The target is a bacterial tetratricopeptide repeat protein.

Target sequence: MKEGDSAFEKDFFNSALKHYEYAEDLIPNPHTDWEIALHVYVALGDCYFNLENYESANYCYNRALLCPDGIGCGYVWLGLGESLYELNRLEEAKDALMRAYILEGEDIFEDEKYFDIIKEVI

Starting antibody Fv, numbered sequentially along each chain: VH: QVQLVQSGAEVKKPGASVKVSCKAFGYTFTKYLIHWVRQAPGQGLEWVGWIYANNGYTNYAQKFQGRVTMTRDTSISTAYMELSRLRSDDTAVYYCARLDKYHWKLDIWGQGTMVTVSS VL: DIQMTQSPSSVSASVGDRVTIACRASESINFLLNWYQQRPGKAPQLLIYAASNLVSGVPSRFSGSGSGTDFTLTINSLQPEDFATYYCQQEYYLPYTFGGGTKLEIK

The two are predicted to dock like this:
Amino acid sequence: MKEGDSAFEKDFFNSALKHYEYAEDLIPNPHTDWEIALHVYVALGDCYFNLENYESANYCYNRALLCPDGIGCGYVWLGLGESLYELNRLEEAKDALMRAYILEGEDIFEDEKYFDIIKEVI
Amino acid sequence: QVQLVQSGAEVKKPGASVKVSCKAFGYTFTKYLIHWVRQAPGQGLEWVGWIYANNGYTNYAQKFQGRVTMTRDTSISTAYMELSRLRSDDTAVYYCARLDKYHWKLDIWGQGTMVTVSS
Amino acid sequence: DIQMTQSPSSVSASVGDRVTIACRASESINFLLNWYQQRPGKAPQLLIYAASNLVSGVPSRFSGSGSGTDFTLTINSLQPEDFATYYCQQEYYLPYTFGGGTKLEIK
């Protein structure tokens, strides 16, 4: 049951990944100059994160920061902080997660473990 | 007019504490962070920490952890930095500066408060 | 802690010259680097944020570039009012740290 659910989730995110990679290819270069790219890079980051590819997730969220208004988006900072946490880059994770908190408040944190590490700093 | 106005210069003896105030004008105080940065005479800038005016959450540089306390009073739009167990190398100008959370930049600075620690 | 290294520590230049100030981070800070100008006896003023974004009202002769570990501030056609000390500052993660400063002296 658990193994079957995990396999279905992987298939879903792999499928979504292909769709968002296609969307990325449609964006004119340089990709990060375009407002629509913010959504695409967040979506790519989320796909990689759920596939437990935290290096690729972190890369995509960093690309999202370069997009127009990306540095003011709490969800981008959340994804960045979560991926850094999973990569064991905890000091960088704390800073990114704190920014997500400042921008959106506690409710942005669906998994308690990511909020727990900034509670030690708060 | 958007501005930060700090309390006046302080002269303290080693071992004492100092509390510097930073009053905000012309903007919604609770929407911004206040950073504290110091500059010893003839030296560069050193980050001390920040406080989020909304909820009072703070982050301090490790060097100051245990000696610095940052607070705010939202009813008078004022942030405070208190530094305890002062020593001569705490002699510096202490600045408060506002951070815009949407662009993460320190766009407005107070005029600075000179704190002199001497016997 | 991320160390920020500025060079040169001072530079003397004439009005109209182009001046470039370098800032190096001890580890990658992506593009989260700010540049400040501090005139004698005054508080620092932000010139550039996020490596290359010029603050509104700052003259277009100022520009910033770089990402990762290597950043530059360039002043084209130096003016007398540009006499100041310039600081870089990373805000990639805590503690936020400043470069040692570059003092620009105008003949």

All structures and binding outcomes here are computational estimates, and none has been measured.

The first mutant carries VH Trp104Phe, in CDR-H3, and its predicted affinity is far lower than that of the starting design. The tryptophan lies against target Ile71, Arg99, Ile102 and Leu103 and hydrogen-bonds to the backbone of Ile71. Phenylalanine is smaller and lacks the indole NH, so it probably gives up both packing and that bond, although the mutant cannot be placed reliably on the target.

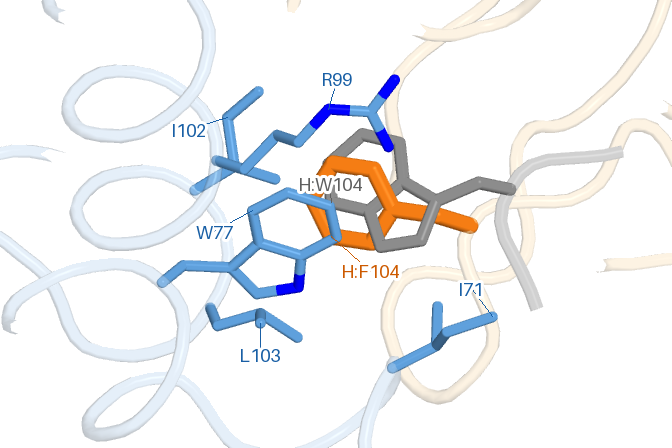
VH Trp104Phe, with the old side chain in gray, the new one in orange, and target Ile71, Trp77, Arg99, Ile102 and Leu103 in blue. These views use one predicted model apiece and draw its polar contacts as dashes; only those that persist from model to model count as bonds in the text.

In the same loop, VH Lys101Phe lowers predicted affinity. The lysine rests on target Ile102 and Leu103 and makes a hydrogen bond to the Ile102 backbone. The mutant's binding mode is uncertain, but a rigid, nonpolar ring seems a poor substitute for a flexible chain that can both pack and donate a hydrogen bond.

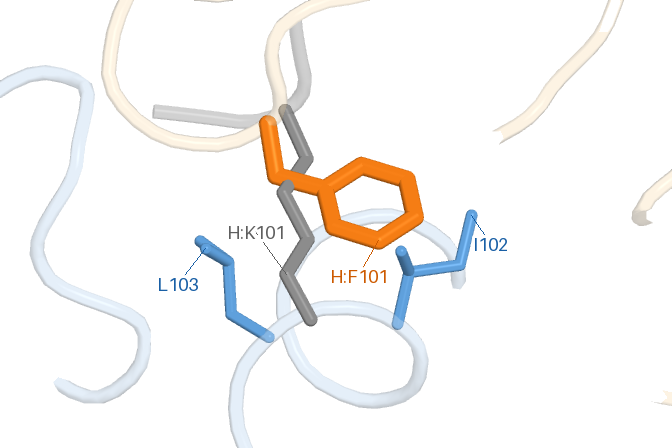
VH Lys101Phe beside target Ile102 and Leu103.

With VH Trp104Arg, predicted affinity is far lower. Arginine is large and can donate hydrogen bonds, yet no dependable complex emerges. It probably cannot reproduce the broad indole surface, and it would bring a positive charge among hydrophobic side chains and close to target Arg99.

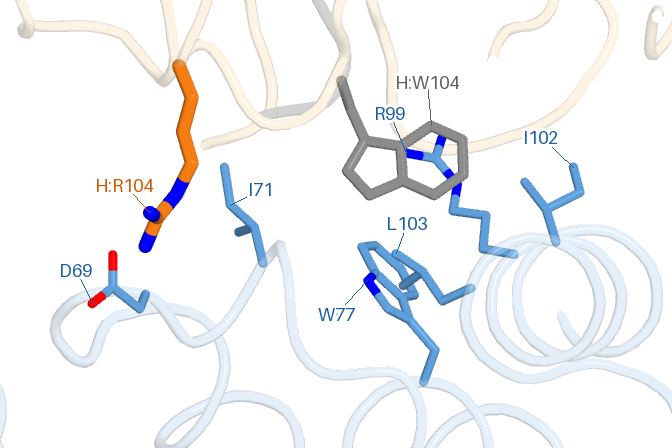
VH Trp104Arg laid onto the earlier design's pose, with target Asp69, Ile71, Trp77, Arg99, Ile102 and Leu103.

VH Trp104Tyr also gives a much lower predicted affinity than the starting design. Tyrosine offers a ring and a hydrogen-bond donor together, but the ring is smaller and the donor sits elsewhere. Its contacts are uncertain, though the result suggests that the site around target Ile71 needs the particular shape of an indole.

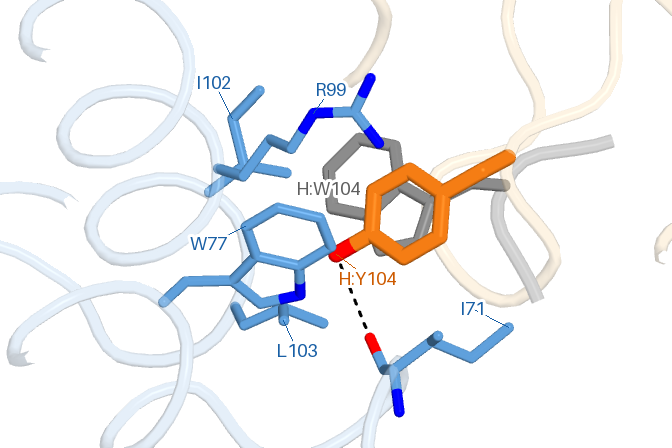
VH Trp104Tyr among target Ile71, Trp77, Arg99, Ile102 and Leu103.

The replacement VL Tyr93Leu, in CDR-L3, raises predicted affinity. The tyrosine leans on target Glu92 and Asp95, whereas the leucine touches target Glu91. A smaller side chain may settle more easily against this acidic stretch, but the contacts offer no clear explanation. This mutant becomes the best design so far, and VL Leu93 is carried forward.

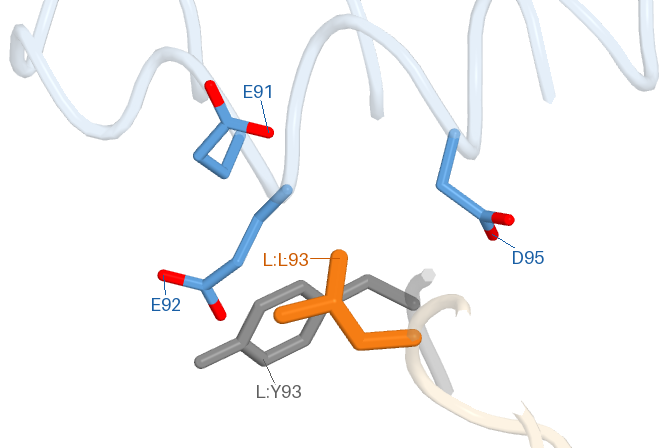
VL Tyr93Leu next to target Glu91, Glu92 and Asp95.

On that background, VL Leu32Tyr in CDR-L1 has a lower predicted affinity. The leucine only grazes target Trp77, and the position of the tyrosine cannot be trusted. Light contact need not mean spare room, and the larger ring may crowd the target or neighboring loops. Leucine stays.

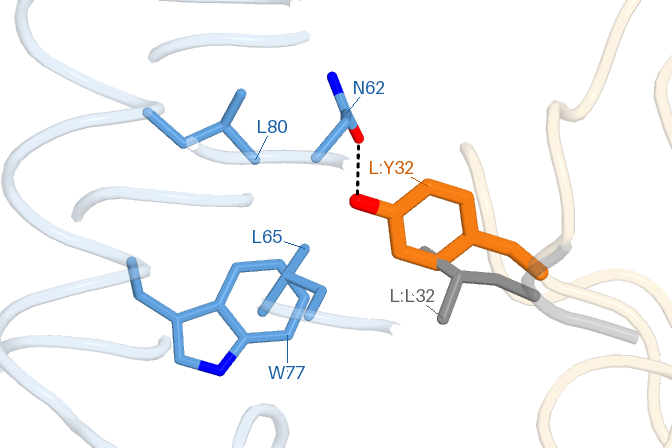
VL Leu32Tyr with target Asn62, Leu65, Trp77 and Leu80.

Back in CDR-H3, VH His103Ile brings predicted affinity down. Both histidine and isoleucine merely brush target Ile71, so little changes at the position itself. Next door, however, VH Trp104 loses its hydrogen bond to the target Ile71 backbone and its packing against Ile71 and Leu103. The histidine, which is kept, may help hold the tryptophan in place.

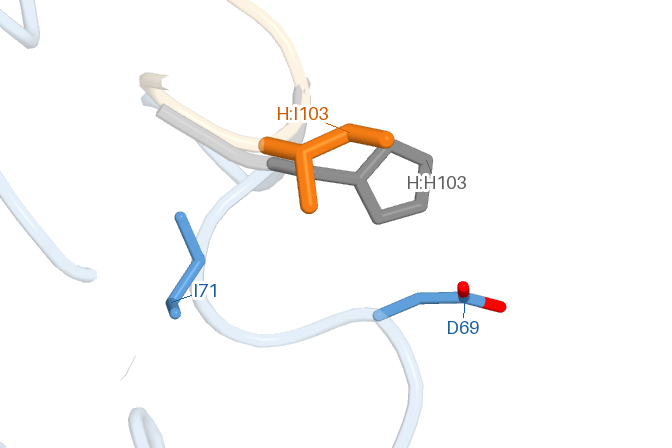
VH His103Ile near target Asp69 and Ile71.

VH Trp104Tyr is tried again, now alongside VL Leu93, and predicted affinity falls far below that of the best design so far. In that design the tryptophan has all its original contacts and also meets target Trp77. Tyrosine again yields no well-defined complex, so the VL replacement does not appear to ease the need for an indole.

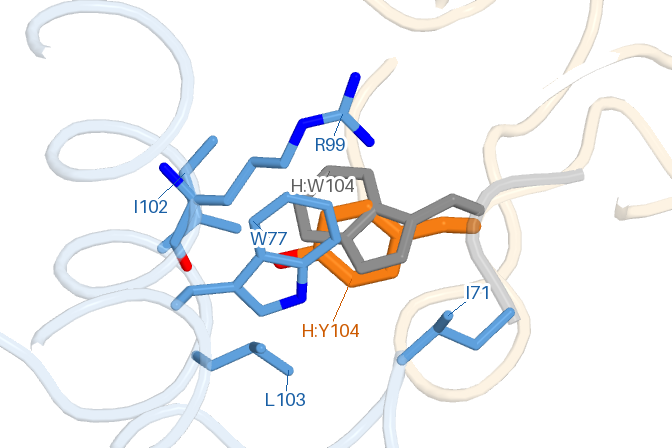
VH Trp104Tyr overlaid on the earlier design's pose, amid target Ile71, Trp77, Arg99, Ile102 and Leu103.

The next mutant pairs VH Tyr57Asn in CDR-H2 with VL Tyr92Leu in CDR-L3, and its predicted affinity is far lower. Beforehand, VH Tyr57 contacts target Ile122, while VL Tyr92 both packs against target Glu92 and hydrogen-bonds to it. Asparagine offers less nonpolar surface, and leucine has no hydroxyl. The new arrangement is uncertain, and either replacement or both could be responsible, so neither is kept.

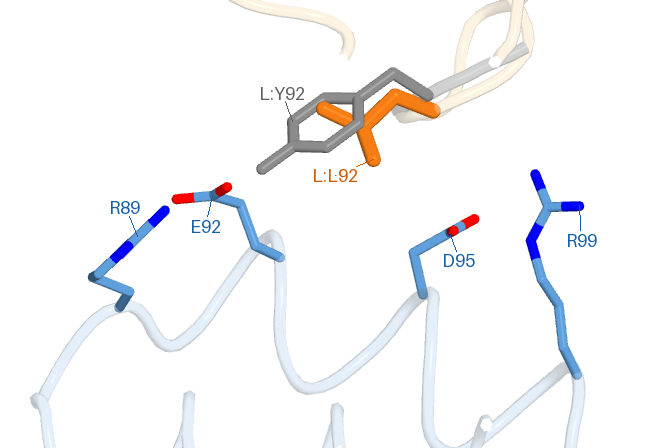
VL Tyr92Leu with target Arg89, Glu92, Asp95 and Arg99.

For VH His103Trp, predicted affinity is sharply lower. The histidine hardly reaches target Ile71, and the bulkier mutant has no reliable placement. Together with the isoleucine result, this suggests that a compact, polar ring supports the shape of CDR-H3 better than a more hydrophobic side chain does.

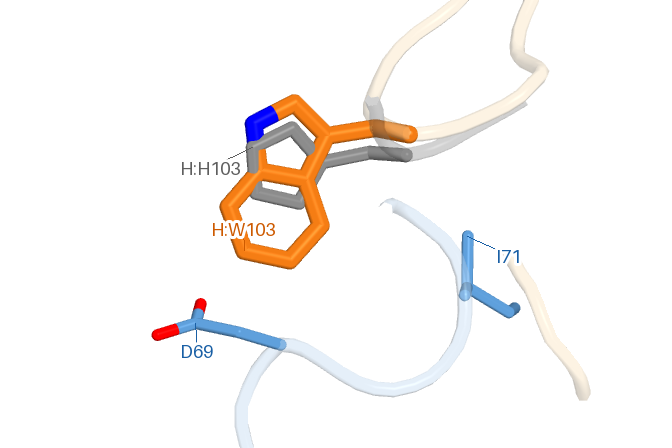
VH His103Trp beside target Asp69 and Ile71.

VL Phe31Asn, in CDR-L1, gives a higher predicted affinity. The phenylalanine spans target Leu65, Leu66 and Ile71, while the asparagine touches only Leu66. In exchange, VL Asn30 gains a hydrogen bond to the backbone of target Asn62 and packing against Leu65, and VH Tyr52 comes to rest on target Ile102. Meanwhile VL Tyr92 lets go of target Glu92, and VL Leu93 leaves target Glu91. Removing the ring may let the whole Fv seat itself more favorably. VL Asn31 joins VL Leu93 in the best design so far.

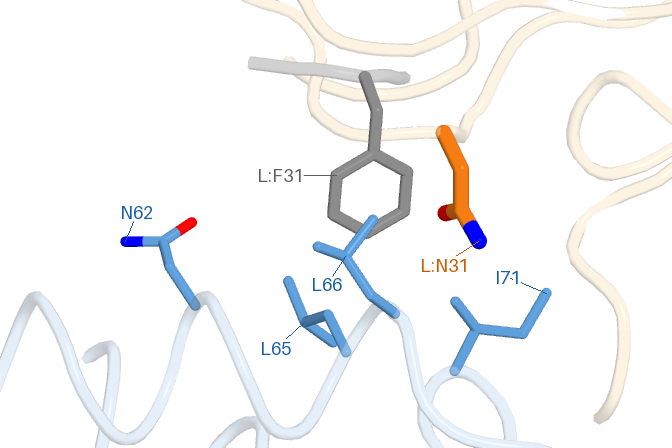
VL Phe31Asn facing target Asn62, Leu65, Leu66 and Ile71.

With VL Tyr92Lys, predicted affinity is far lower. At this stage the tyrosine hydrogen-bonds to target Arg99 through its backbone, which lysine could do in principle, but the mutant's contacts cannot be established. Repulsion from Arg99 is one possible cause. Another is that the ring supports the loop, which would also fit the double mutant containing VL Leu92. The tyrosine remains.

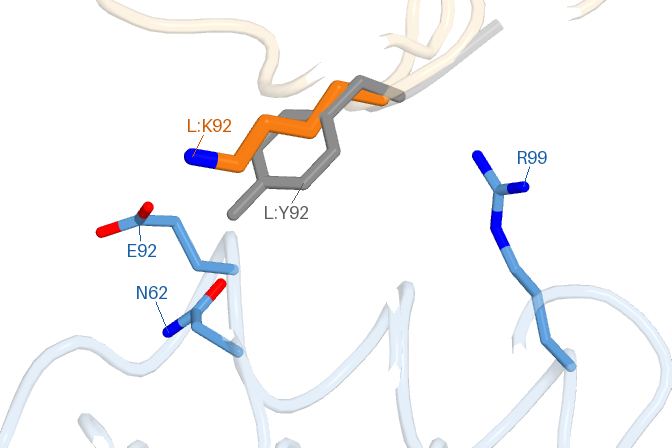
VL Tyr92Lys near target Asn62, Glu92 and Arg99.

Further along CDR-L3, VL Tyr96Asn leaves predicted affinity about the same. The tyrosine hydrogen-bonds to target Asp95 and Arg99, whereas the shorter asparagine has no lasting contact with the target, and VH Trp50 also loses its packing against target Met98. The contacts do not explain why this costs so little, though polar groups can often trade such bonds for bonds to water. The replacement is not carried forward.

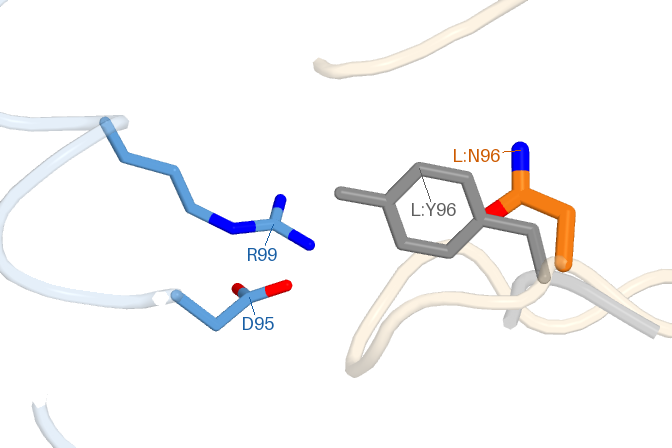
VL Tyr96Asn with target Asp95 and Arg99.

The mutant with VL Glu91Ser, in the same loop, has a higher predicted affinity. Both residues hydrogen-bond to target Arg99 through their backbone, and VL Tyr96 loses its own bond to that arginine. No new contact accounts for the gain. Perhaps a small, neutral side chain avoids the cost of partly burying a carboxylate. VL Ser91 is added to the best design so far.

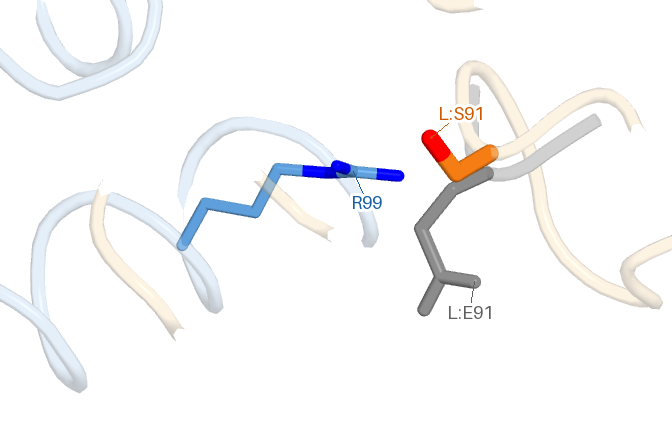
VL Glu91Ser beside target Arg99.

In CDR-H2, VH Asn55Glu makes no appreciable difference to predicted affinity. The asparagine only skims target Tyr101 in this background, while the glutamate packs against it and forms a hydrogen bond. The cost of stripping water from a charged group may offset the closer contact. Asparagine is retained.

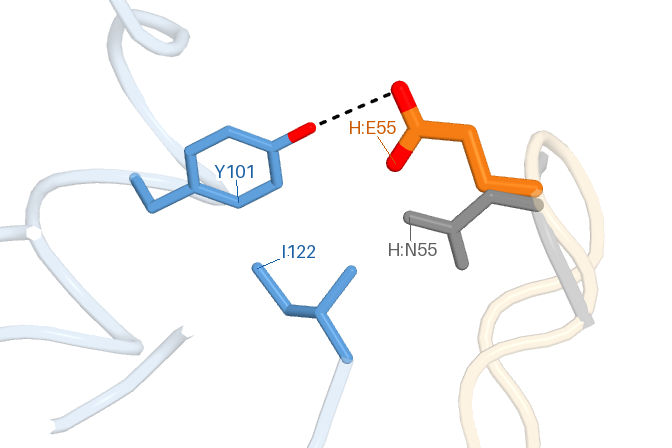
VH Asn55Glu near target Tyr101 and Ile122.

Combining VH Tyr57Met with VL Val55Gln, in CDR-L2, results in a higher predicted affinity. The tyrosine touches target Met98 and Ile122, and the methionine keeps both while also reaching target Tyr101 and Ile102. Its flexible, nonpolar chain may follow this hydrophobic surface more closely than a flat ring can. Neither residue at VL position 55 makes a persistent target contact. Methionine is therefore the more obvious explanation, but no mutant separates the two replacements, and both are kept.

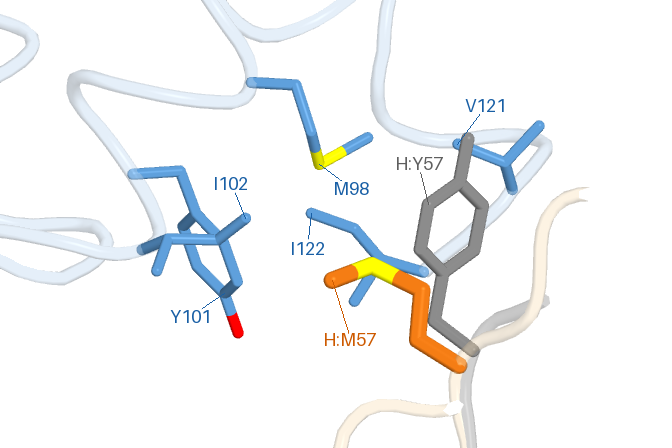
VH Tyr57Met among target Met98, Tyr101, Ile102, Val121 and Ile122.

The best design overall carries VH Tyr57Met together with VL Phe31Asn, Val55Gln, Glu91Ser and Tyr93Leu. Its predicted affinity is far higher than that of the starting design, and its interface is modelled with confidence.

Final sequence: VH: QVQLVQSGAEVKKPGASVKVSCKAFGYTFTKYLIHWVRQAPGQGLEWVGWIYANNGMTNYAQKFQGRVTMTRDTSISTAYMELSRLRSDDTAVYYCARLDKYHWKLDIWGQGTMVTVSS VL: DIQMTQSPSSVSASVGDRVTIACRASESINNLLNWYQQRPGKAPQLLIYAASNLQSGVPSRFSGSGSGTDFTLTINSLQPEDFATYYCQQSYLLPYTFGGGTKLEIK

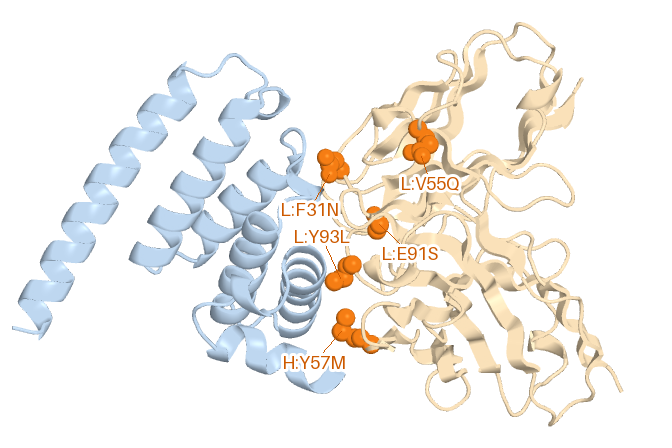
The whole final complex, with the target in pale blue, the binder in pale orange, and side chains that differ from the start as orange spheres.

Against this target, the predictions favor a binder anchored by CDR-H3 on the largely hydrophobic surface around target Ile71, Trp77, Ile102 and Leu103. VH Trp104, Lys101 and Tyr102 each combine packing with a hydrogen bond to the target backbone. Tryptophan is strongly preferred at VH 104, lysine is preferred to phenylalanine at VH 101, and histidine is best left at VH 103, where it appears to support the anchor.

Around this core, the favored design covers target Met98, Tyr101, Ile102 and Ile122 with a flexible, nonpolar side chain at VH 57, tested only together with VL Gln55. In VL, the predictions lean toward smaller residues at several positions: asparagine at 31, beside the hydrogen bonds from VL Asn30 to target Asn62, serine at 91, whose backbone meets target Arg99, and leucine at 93. VL 92 is best kept as tyrosine.

The predictions argue against smaller rings or arginine at VH 104, hydrophobic bulk at VH 103, tyrosine at VL 32 and lysine at VL 92. They also give little reason to pursue side-chain hydrogen bonds for their own sake, since adding one at VH 55 or removing those at VL 96 leaves predicted affinity about the same.